# Fitting a nanobody to a Pseudomonas TonB family protein

An exposed β-strand offers a binder backbone hydrogen bonds, but water can satisfy those too, so the surrounding side chains must also fit. At this site, they had to suit a mixture of aromatic, aliphatic and charged groups on a strand, a helix and neighboring loops. The target was a TonB family protein from a Pseudomonas ferric siderophore uptake system, and the binder was a nanobody.

Target sequence: MRRSWEGRVILRIKVLPNGRAGAVEVTKSSGKPVLDEAAVEAVRNWKFIPAKRGDTPIEGFATQTIDFKLPE

Starting nanobody: QVQLVESGGGVVQPGRSLRLSCAASGFASGVRKIGWYRQAPGKQRELVASIRIASGTINYADSVKGRFTISRDNSKNTMYLQMNSLKPEDTAVYYCAKIIRYRGKEVFFWGQGTQVTVSS

Computed backbone of the complex, before any changes:
């Protein structure tokens, strides 16, 4: 049985020193605006590992690949 | 910089072992599963092993049962894949994943992957 994916979104996320997302850019759209929006909103509820200078957290950028699975 | 960081991949001979690690920060609520997936050239990404967060239930692909062991260390927020008795068909990029449910859909957050090559 073949696995199926509804869509893939790639985001570029400004990761704040507290690990939360700041600005979020869709760098590769799924082709479905509703999935792109869902990916952006999902990462705003996410906690990231921030970049560090020594032991001090700093802001940085992360790329995140997100796939939406088709319902069975 | 990445949110899920895989390490421990490499080139090994058949029959040898490797241990993969996936370091992650804490997550907001809603994570249903964590796991390892792999993708060989020209193939689709496939499940290797997963842990359901609520129940602790572990699931393995048939092709790896008895050879691979998934585990985690909650105090270090790190997941592991112990791969024993490696075969050439285990050659793939291995991805760490966290799976949430969002608006009724399963949503996969992938790491960048670590290459495992098993060759004679």
């Amino acid at each position: 049985m073949r696995r199926s994916w509804e869509g893939r979104v790639i985001l570029r996320i400004k990761v704040l020193p507290n690990g939360r997302a700041g600005a979020v850019e869709v760098t590769k759209s799924s082709g479905k605006p509703v999935l792109d929006e869902a990916a952006v909103e999902a990462v705003r509820n996410w906690k990231f590992i921030p970049a560090k200078r020594g032991d001090t957290p700093i802001e940085g950028f992360a790329t995140q690949t997100i796939d939406f699975k088709l319902p069975e | 910089q990445v949110q899920l960081v895989e390490s421990g991949g490499g080139v090994v001979q058949p029959g040898r072992s490797l241990r993969l690690s996936c370091a992650a920060s804490g997550f907001a609520s809603g994570v249903r599963k964590i796991g390892w997936y792999r993708q060989a050239p020209g193939k689709q990404r496939e499940l290797v092993a997963s842990i359901r967060i609520a129940s602790g239930t572990i699931n393995y692909a048939d092709s790896v049962k008895g050879r691979f062991t998934i585990s985690r260390d909650n105090s270090k927020n790190t997941m592991y894949l112990q791969m024993n008795s490696l075969k050439p068909e285990d050659t793939a990029v291995y991805y760490c994943a966290k799976i949430i449910r969002y608006r009724g859909k399963e949503v996969f957050f992938w790491g960048q992957g670590t290459q495992v090559t098993v060759s004679s």

All structures and outcomes here were predicted by computation, and none was measured in the laboratory. Residues are numbered sequentially along each chain, without an antibody numbering scheme.

In the starting model, binder residues E106, F108 and W110, in and just after CDR3, paired with the backbone of target K69, D67 and T65. CDR1 and the adjoining framework lay against the target loop from W46 to I49. Each trial was built on and compared with the current lead, initially this starting design.

## CDR3 along the target strand and helix

Trial 1 made the edit F108L. The binder's F108 had rested against target W5 and K69 while its backbone bonded to D67. There was reason to expect that F108L made binding much weaker. No reliable pose emerged, so new contacts could not be assigned. Leucine kept the hydrophobic character, which suggested that the ring's size or flat shape mattered.

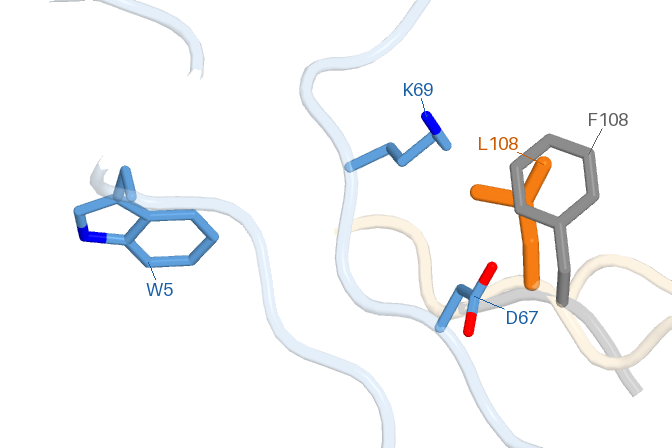
F108L beside target W5, D67 and K69, with the old side chain in gray, the new one in orange and target residues in blue. Dashes in these pictures mark polar contacts in a single prediction; the text counts only contacts that most of the models share.

Trial 2 combined I100V and V107F. Binder I100 had grazed target A42 and W46, and V107 had touched target F68. In this variant, the binder's predicted hold was about unchanged. V100 met target W46, and F107 reached target A38, A39, A42, I66 and F68. However, binder S25 and Y102 lost contacts, which may have offset the gains. Neither edit was kept.

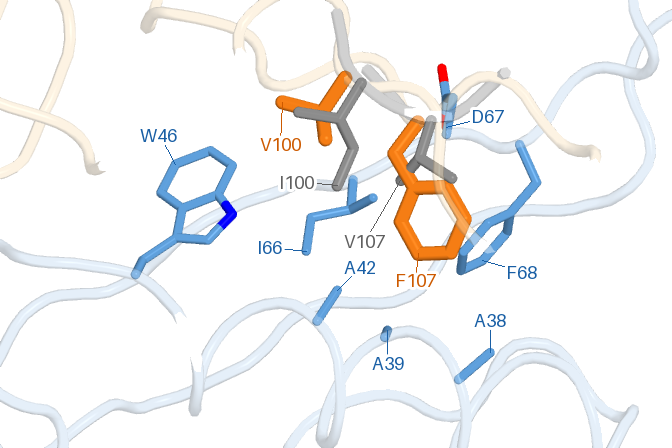
V107F and I100V among target A38, A39, A42, W46, I66 and F68.

Trial 3 paired Y102N with F108D. Binder Y102 had leaned on target A38 and E41, hydrogen-bonding to the latter, while F108 had covered target W5 and K69. For the binder carrying both edits, the modelled association was strongly disfavored relative to the current lead. It could not be placed with confidence. Trading aromatic rings for small polar groups probably removed useful packing, although neither edit could be blamed alone.

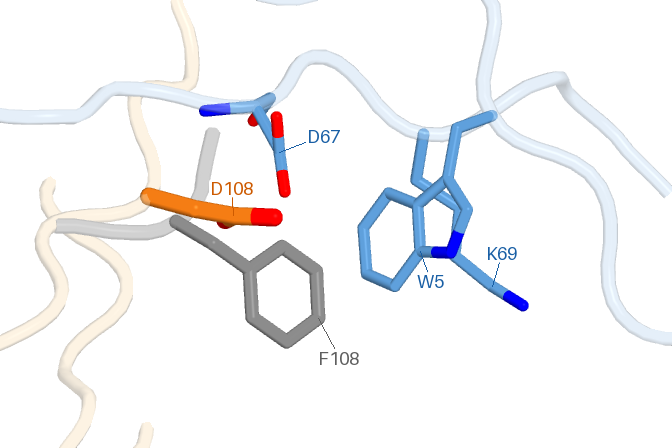
F108D, with the variant laid onto the earlier design's pose, near target W5, D67 and K69.

## The CDR3 turn

Trial 4 introduced G104L and K105W. Binder G104 had made no steady contact, and K105 had formed a salt bridge with target E6. With these edits applied, binding was predicted to strengthen greatly, and the variant became the current lead.

W105 lay against target L35, F68, K69 and L70 and hydrogen-bonded to the backbone of target W5, whereas L104 only brushed target L70 and P71. An indole can cover a broad nonpolar patch while donating a hydrogen bond, which plausibly outweighed the lost salt bridge. This trial did not separate the two edits, however.

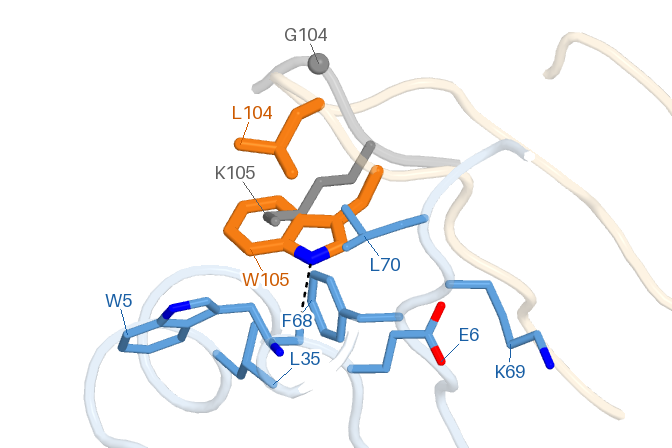
K105W and G104L with target W5, E6, L35, F68, K69 and L70.

Trial 5 tested L104Y, replacing the leucine that had skimmed target L70 and P71. The variant showed essentially unchanged predicted binding, and L104 stayed. Tyrosine touched the same residues just as lightly, suggesting that this side chain was too peripheral for the swap to matter.

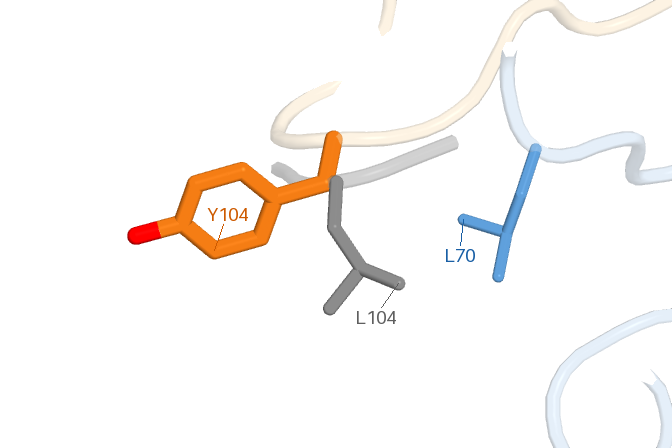
L104Y next to target L70.

Trial 6 made the edit W105L, removing the indole that had bonded to target W5 and contacted L35, F68, K69 and L70. There was reason to expect weaker binding, so W105 remained. Leucine still met target F68, K69 and L70 but lost L35 and the hydrogen bond. This single edit supported a role for tryptophan's reach, its ring NH, or both.

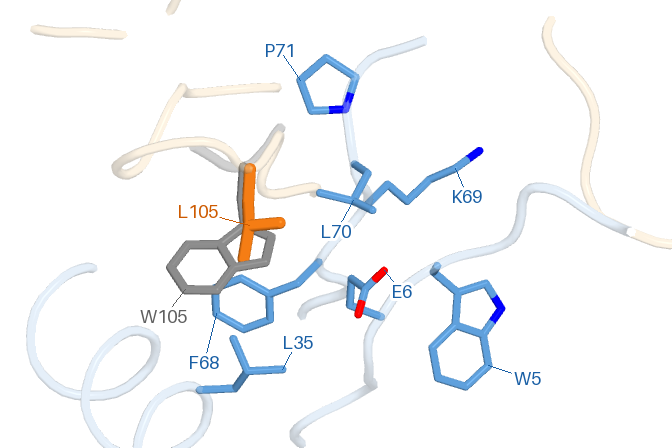
W105L amid target W5, L35, F68, K69 and L70.

## CDR1 and CDR3 across the site

Trial 7 combined A28D in CDR1 with F109D in CDR3. Binder A28 had scarcely reached target N45, while F109 had nestled against target W46, Q64 and I66. In this variant, the computed hold on the target was weaker, and both edits were dropped.

D28 hydrogen-bonded to the backbone of target K47. D109 touched target W46 and bonded to Q64 but no longer met I66, and binder W110 lost its bond to target Q64. The new polar contacts may not have repaid the lost ring and the cost of stripping water from carboxylates.

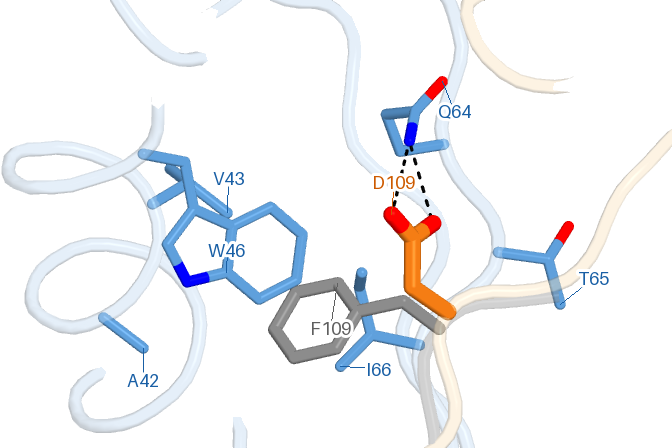
F109D near target A42, V43, W46, Q64 and I66.

Trial 8 brought together G26D and L104W. Binder G26 had shared a backbone hydrogen bond with target K47, and L104 had grazed target L70 and P71. The predicted association was on par with the current lead, which was retained. D26 had no steady partner, and W104 only skimmed target W5, K69, L70 and P71. Even a large ring apparently found little to bury at position 104.

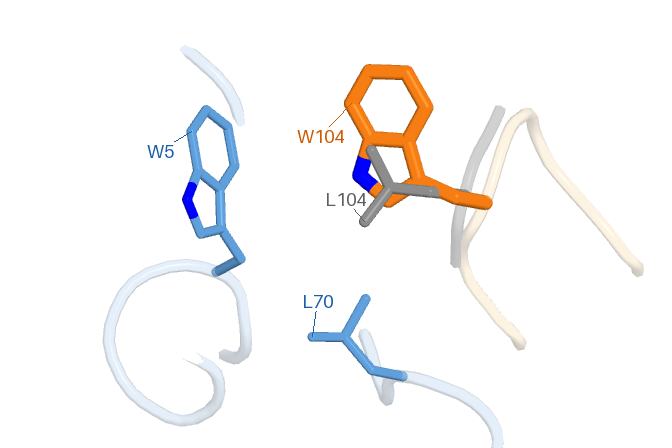
L104W beside target W5 and L70.

Trial 9 changed the same glycine, the backbone partner of target K47, through G26L alone. With this edit applied, binding was expected to persist about unchanged, and glycine stayed. L26 made no lasting contact, while binder A28 gained one with target W46. The bond to K47 therefore seemed either dispensable or compensated.

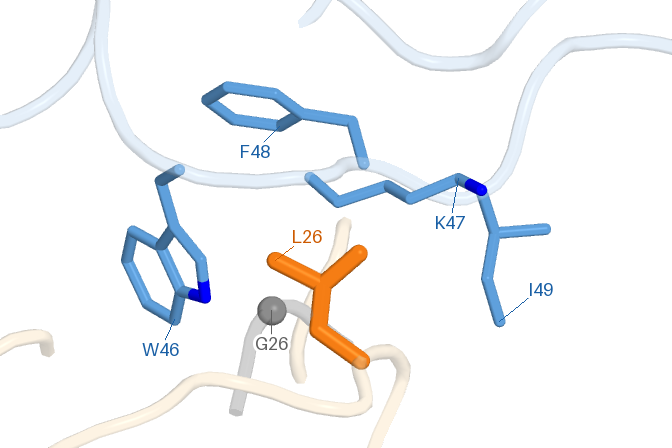
G26L by target W46, K47, F48 and I49.

Trial 10 paired G26I with W105I. Binder G26 had bonded to target K47, and W105 had bonded to target W5 while covering the patch around L35 and F68. The variant showed sharply reduced binding in the prediction. I26 had no stable contact, and I105 touched target W5, F68 and K69 but lost L35, L70 and the hydrogen bond. Losing the indole probably hurt, as in trial 6, but I26 could also have contributed.

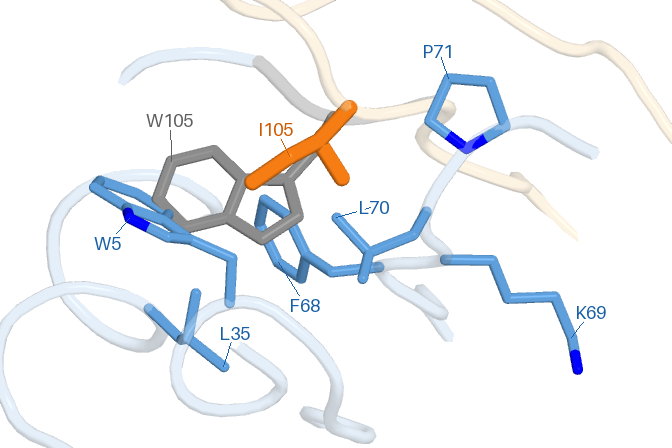
W105I with target W5, L35, F68, K69 and L70.

Trial 11 introduced L104G and F109Y. Binder L104 had lightly touched target L70 and P71, and F109 had sat against target W46, Q64 and I66. There was reason to expect that the pair weakened binding, and it was set aside. G104 kept the faint contacts, while Y109 retained target W46 and Q64 but lost I66. The added hydroxyl may have fitted poorly there, though a more flexible turn with glycine was another possible cause.

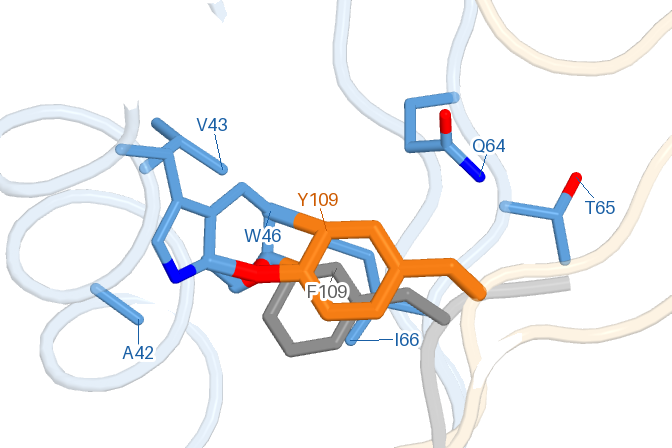
F109Y among target A42, V43, W46, Q64 and I66.

Trial 12 combined S29E and F108Y. Binder S29 had lacked a steady partner, while F108 had paired with the backbone of target D67 and leaned on K69. In this variant, the modelled hold was about the same, and neither edit was carried forward. E29 remained unengaged, and Y108 reproduced the phenylalanine's contacts. Position 108 apparently had room for a hydroxyl on its ring.

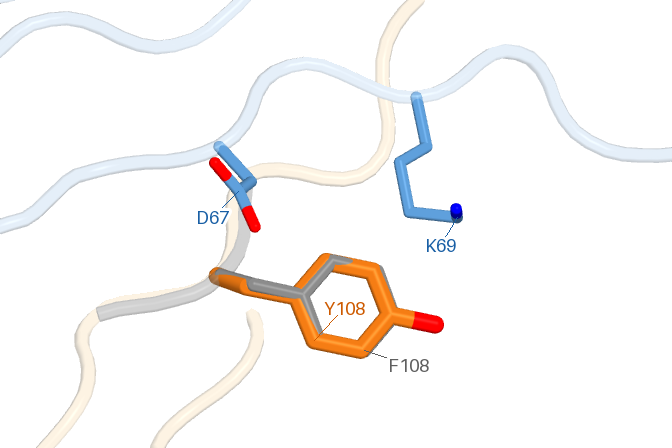
F108Y alongside target D67 and K69.

Trial 13 made the edits Y102N and V107D. Binder Y102 had touched target A38 and bonded to E41, and V107 had rested on target F68. For this binder, the computed association was heavily disfavored relative to the current lead, and no dependable pose was found. A carboxylate facing target F68 was plausibly costly, but the ring at binder position 102 was lost at the same time.

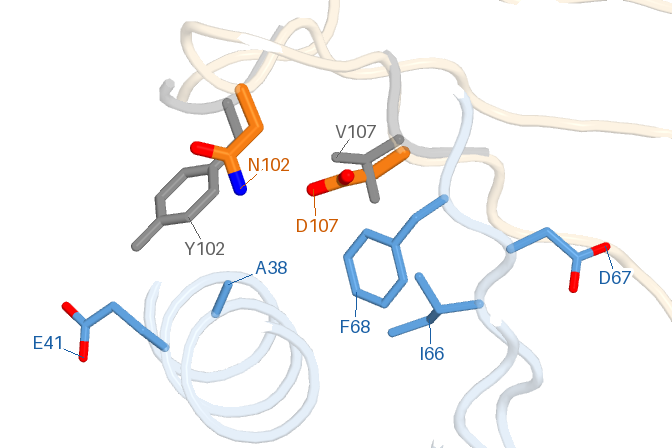
V107D and Y102N with target A38, E41, I66, D67 and F68.

Trial 14 joined G26V with Y102W. Binder G26 had bonded to the backbone of target K47, and Y102 had engaged target A38 and E41. With both edits applied, binding was predicted to strengthen, and the variant became the current lead.

W102 gave up the bond to target E41 and settled against L35, A38 and F68, while V26 had no consistent contact. A wider ring spanning the target's helix and strand was a likely explanation, although neither edit was tested alone.

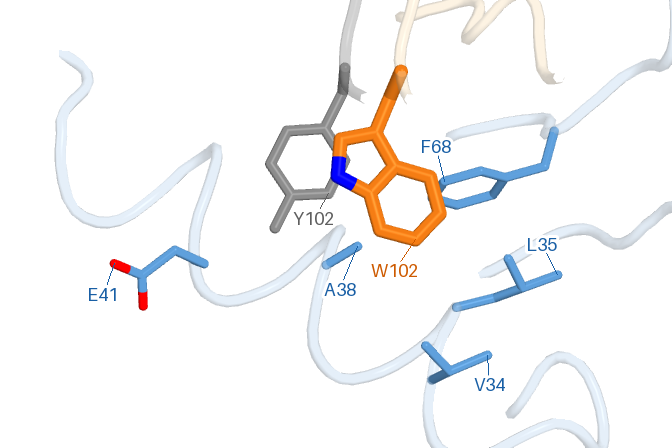
Y102W near target V34, L35, A38, E41 and F68.

## CDR1 and the target loop around W46

Trial 15 tested A28I, at an alanine that had no steady target contact in the current lead. The variant showed improved predicted binding and took over as the current lead. I28 reached target W46, and binder V26 gained contact with target F48. The larger aliphatic group probably helped seat CDR1 against these aromatic rings.

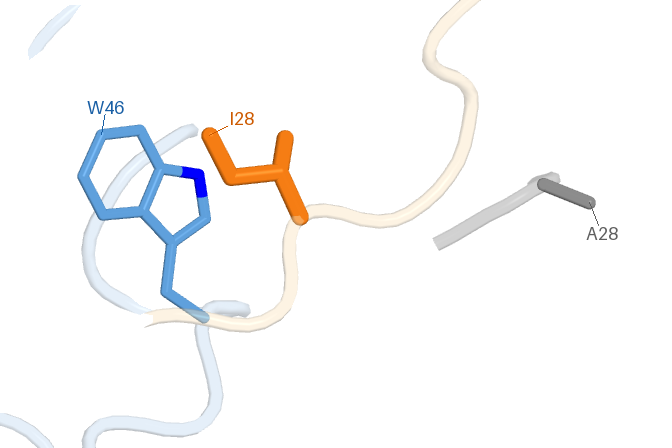
A28I beside target W46, with the old binder laid onto the new pose.

Trial 16 made the edit V26I, lengthening a valine that had lain against target W46 and F48. There was reason to expect much weaker binding, and V26 stayed. Isoleucine touched the same residues, so the contacts did not explain the loss. The result also left more room to suspect I26 in trial 10, even though leucine had been tolerated in trial 9.

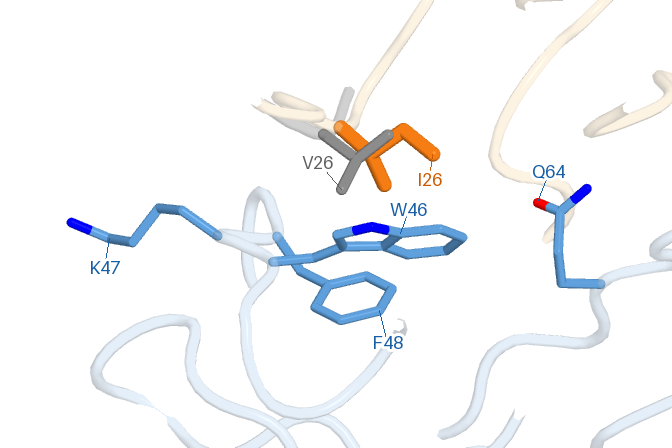
V26I with target W46, K47, F48 and Q64.

Trial 17 combined I28Y with R103E. Binder I28 had contacted target W46, and R103 had just reached target V34. In this variant, the predicted hold was weaker, and neither edit was kept. Y28 still met target W46 and added a hydrogen bond to Q64, while E103 had no steady contact. These contacts offered no clear cause; either the bulkier ring or the charge reversal could have been responsible.

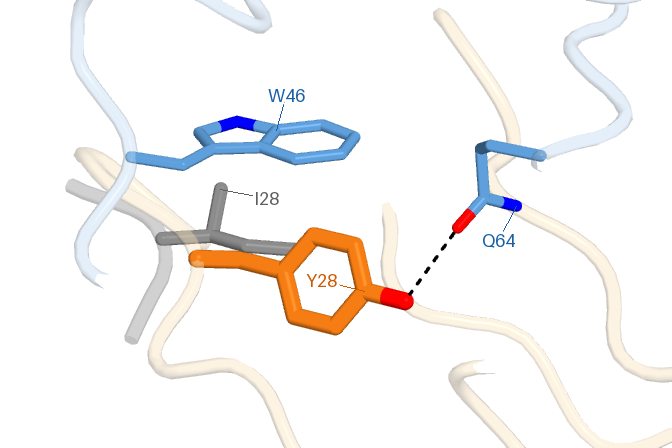
I28Y next to target W46 and Q64.

## The flanks of CDR3

Trial 18 paired W102D with F108I. Binder W102 had covered target A38 and F68, while F108 had bonded to target D67 and touched K69. The predicted association was disfavored relative to the current lead. D102 only grazed target A38, whereas I108 kept the backbone bond and contacted target D67 and K69. Binder W105 also lost target K69, and binder E106 lost target P71. Removing both rings may have loosened CDR3, though a pose survived here without an aromatic residue at position 108.

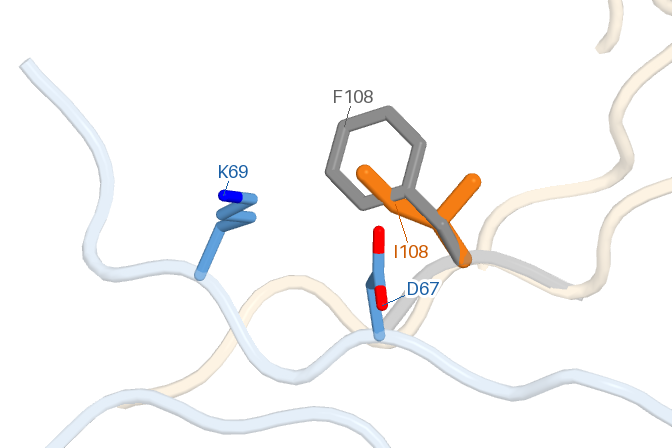
F108I by target D67 and K69.

## The whole interface

The best design overall came from trial 15. It carried G26V, A28I, Y102W, G104L and K105W, had a confidently modelled interface, and was predicted to bind far better than the start.

Final nanobody: QVQLVESGGGVVQPGRSLRLSCAASVFISGVRKIGWYRQAPGKQRELVASIRIASGTINYADSVKGRFTISRDNSKNTMYLQMNSLKPEDTAVYYCAKIIRWRLWEVFFWGQGTQVTVSS

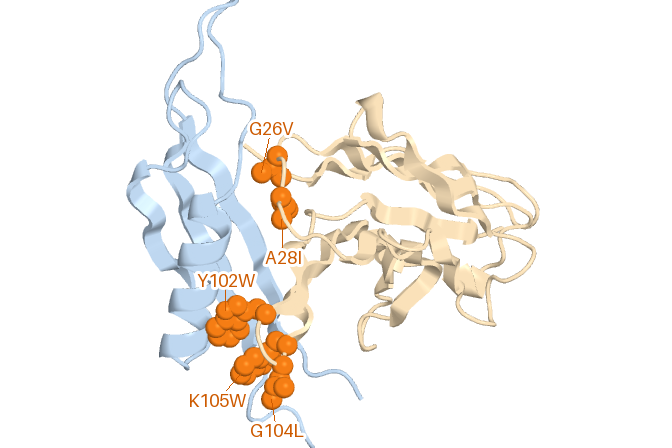
The final complex, with the target in pale blue, the binder in pale orange and side chains that differ from the start as orange spheres.

The predictions favored a binder that paired its backbone at positions 106, 108 and 110 with the target strand and surrounded that pairing with nonpolar contacts. The clearest CDR3 preference was tryptophan at 105, which covered the patch around target L35 and F68 while bonding to target W5. An aromatic ring suited binder position 108, with phenylalanine or tyrosine both acceptable. Paired edits pointed less directly to tryptophan at 102, a hydrophobic residue at 107 and phenylalanine at 109. In CDR1, the favored combination was V26 and I28, facing the target's aromatic loop residues. Binder position 104 accepted leucine, tyrosine or tryptophan.

The predictions argued against isoleucine at binder position 26 and aliphatic replacements at 105 or 108. They also disfavored every variant with a small polar or acidic residue at 102, 107, 108 or 109, although those edits always came in pairs. Added contacts or hydrogen bonds did not reliably improve predicted binding, which seemed to depend more on each side chain matching the size and shape of the nonpolar surface it faced.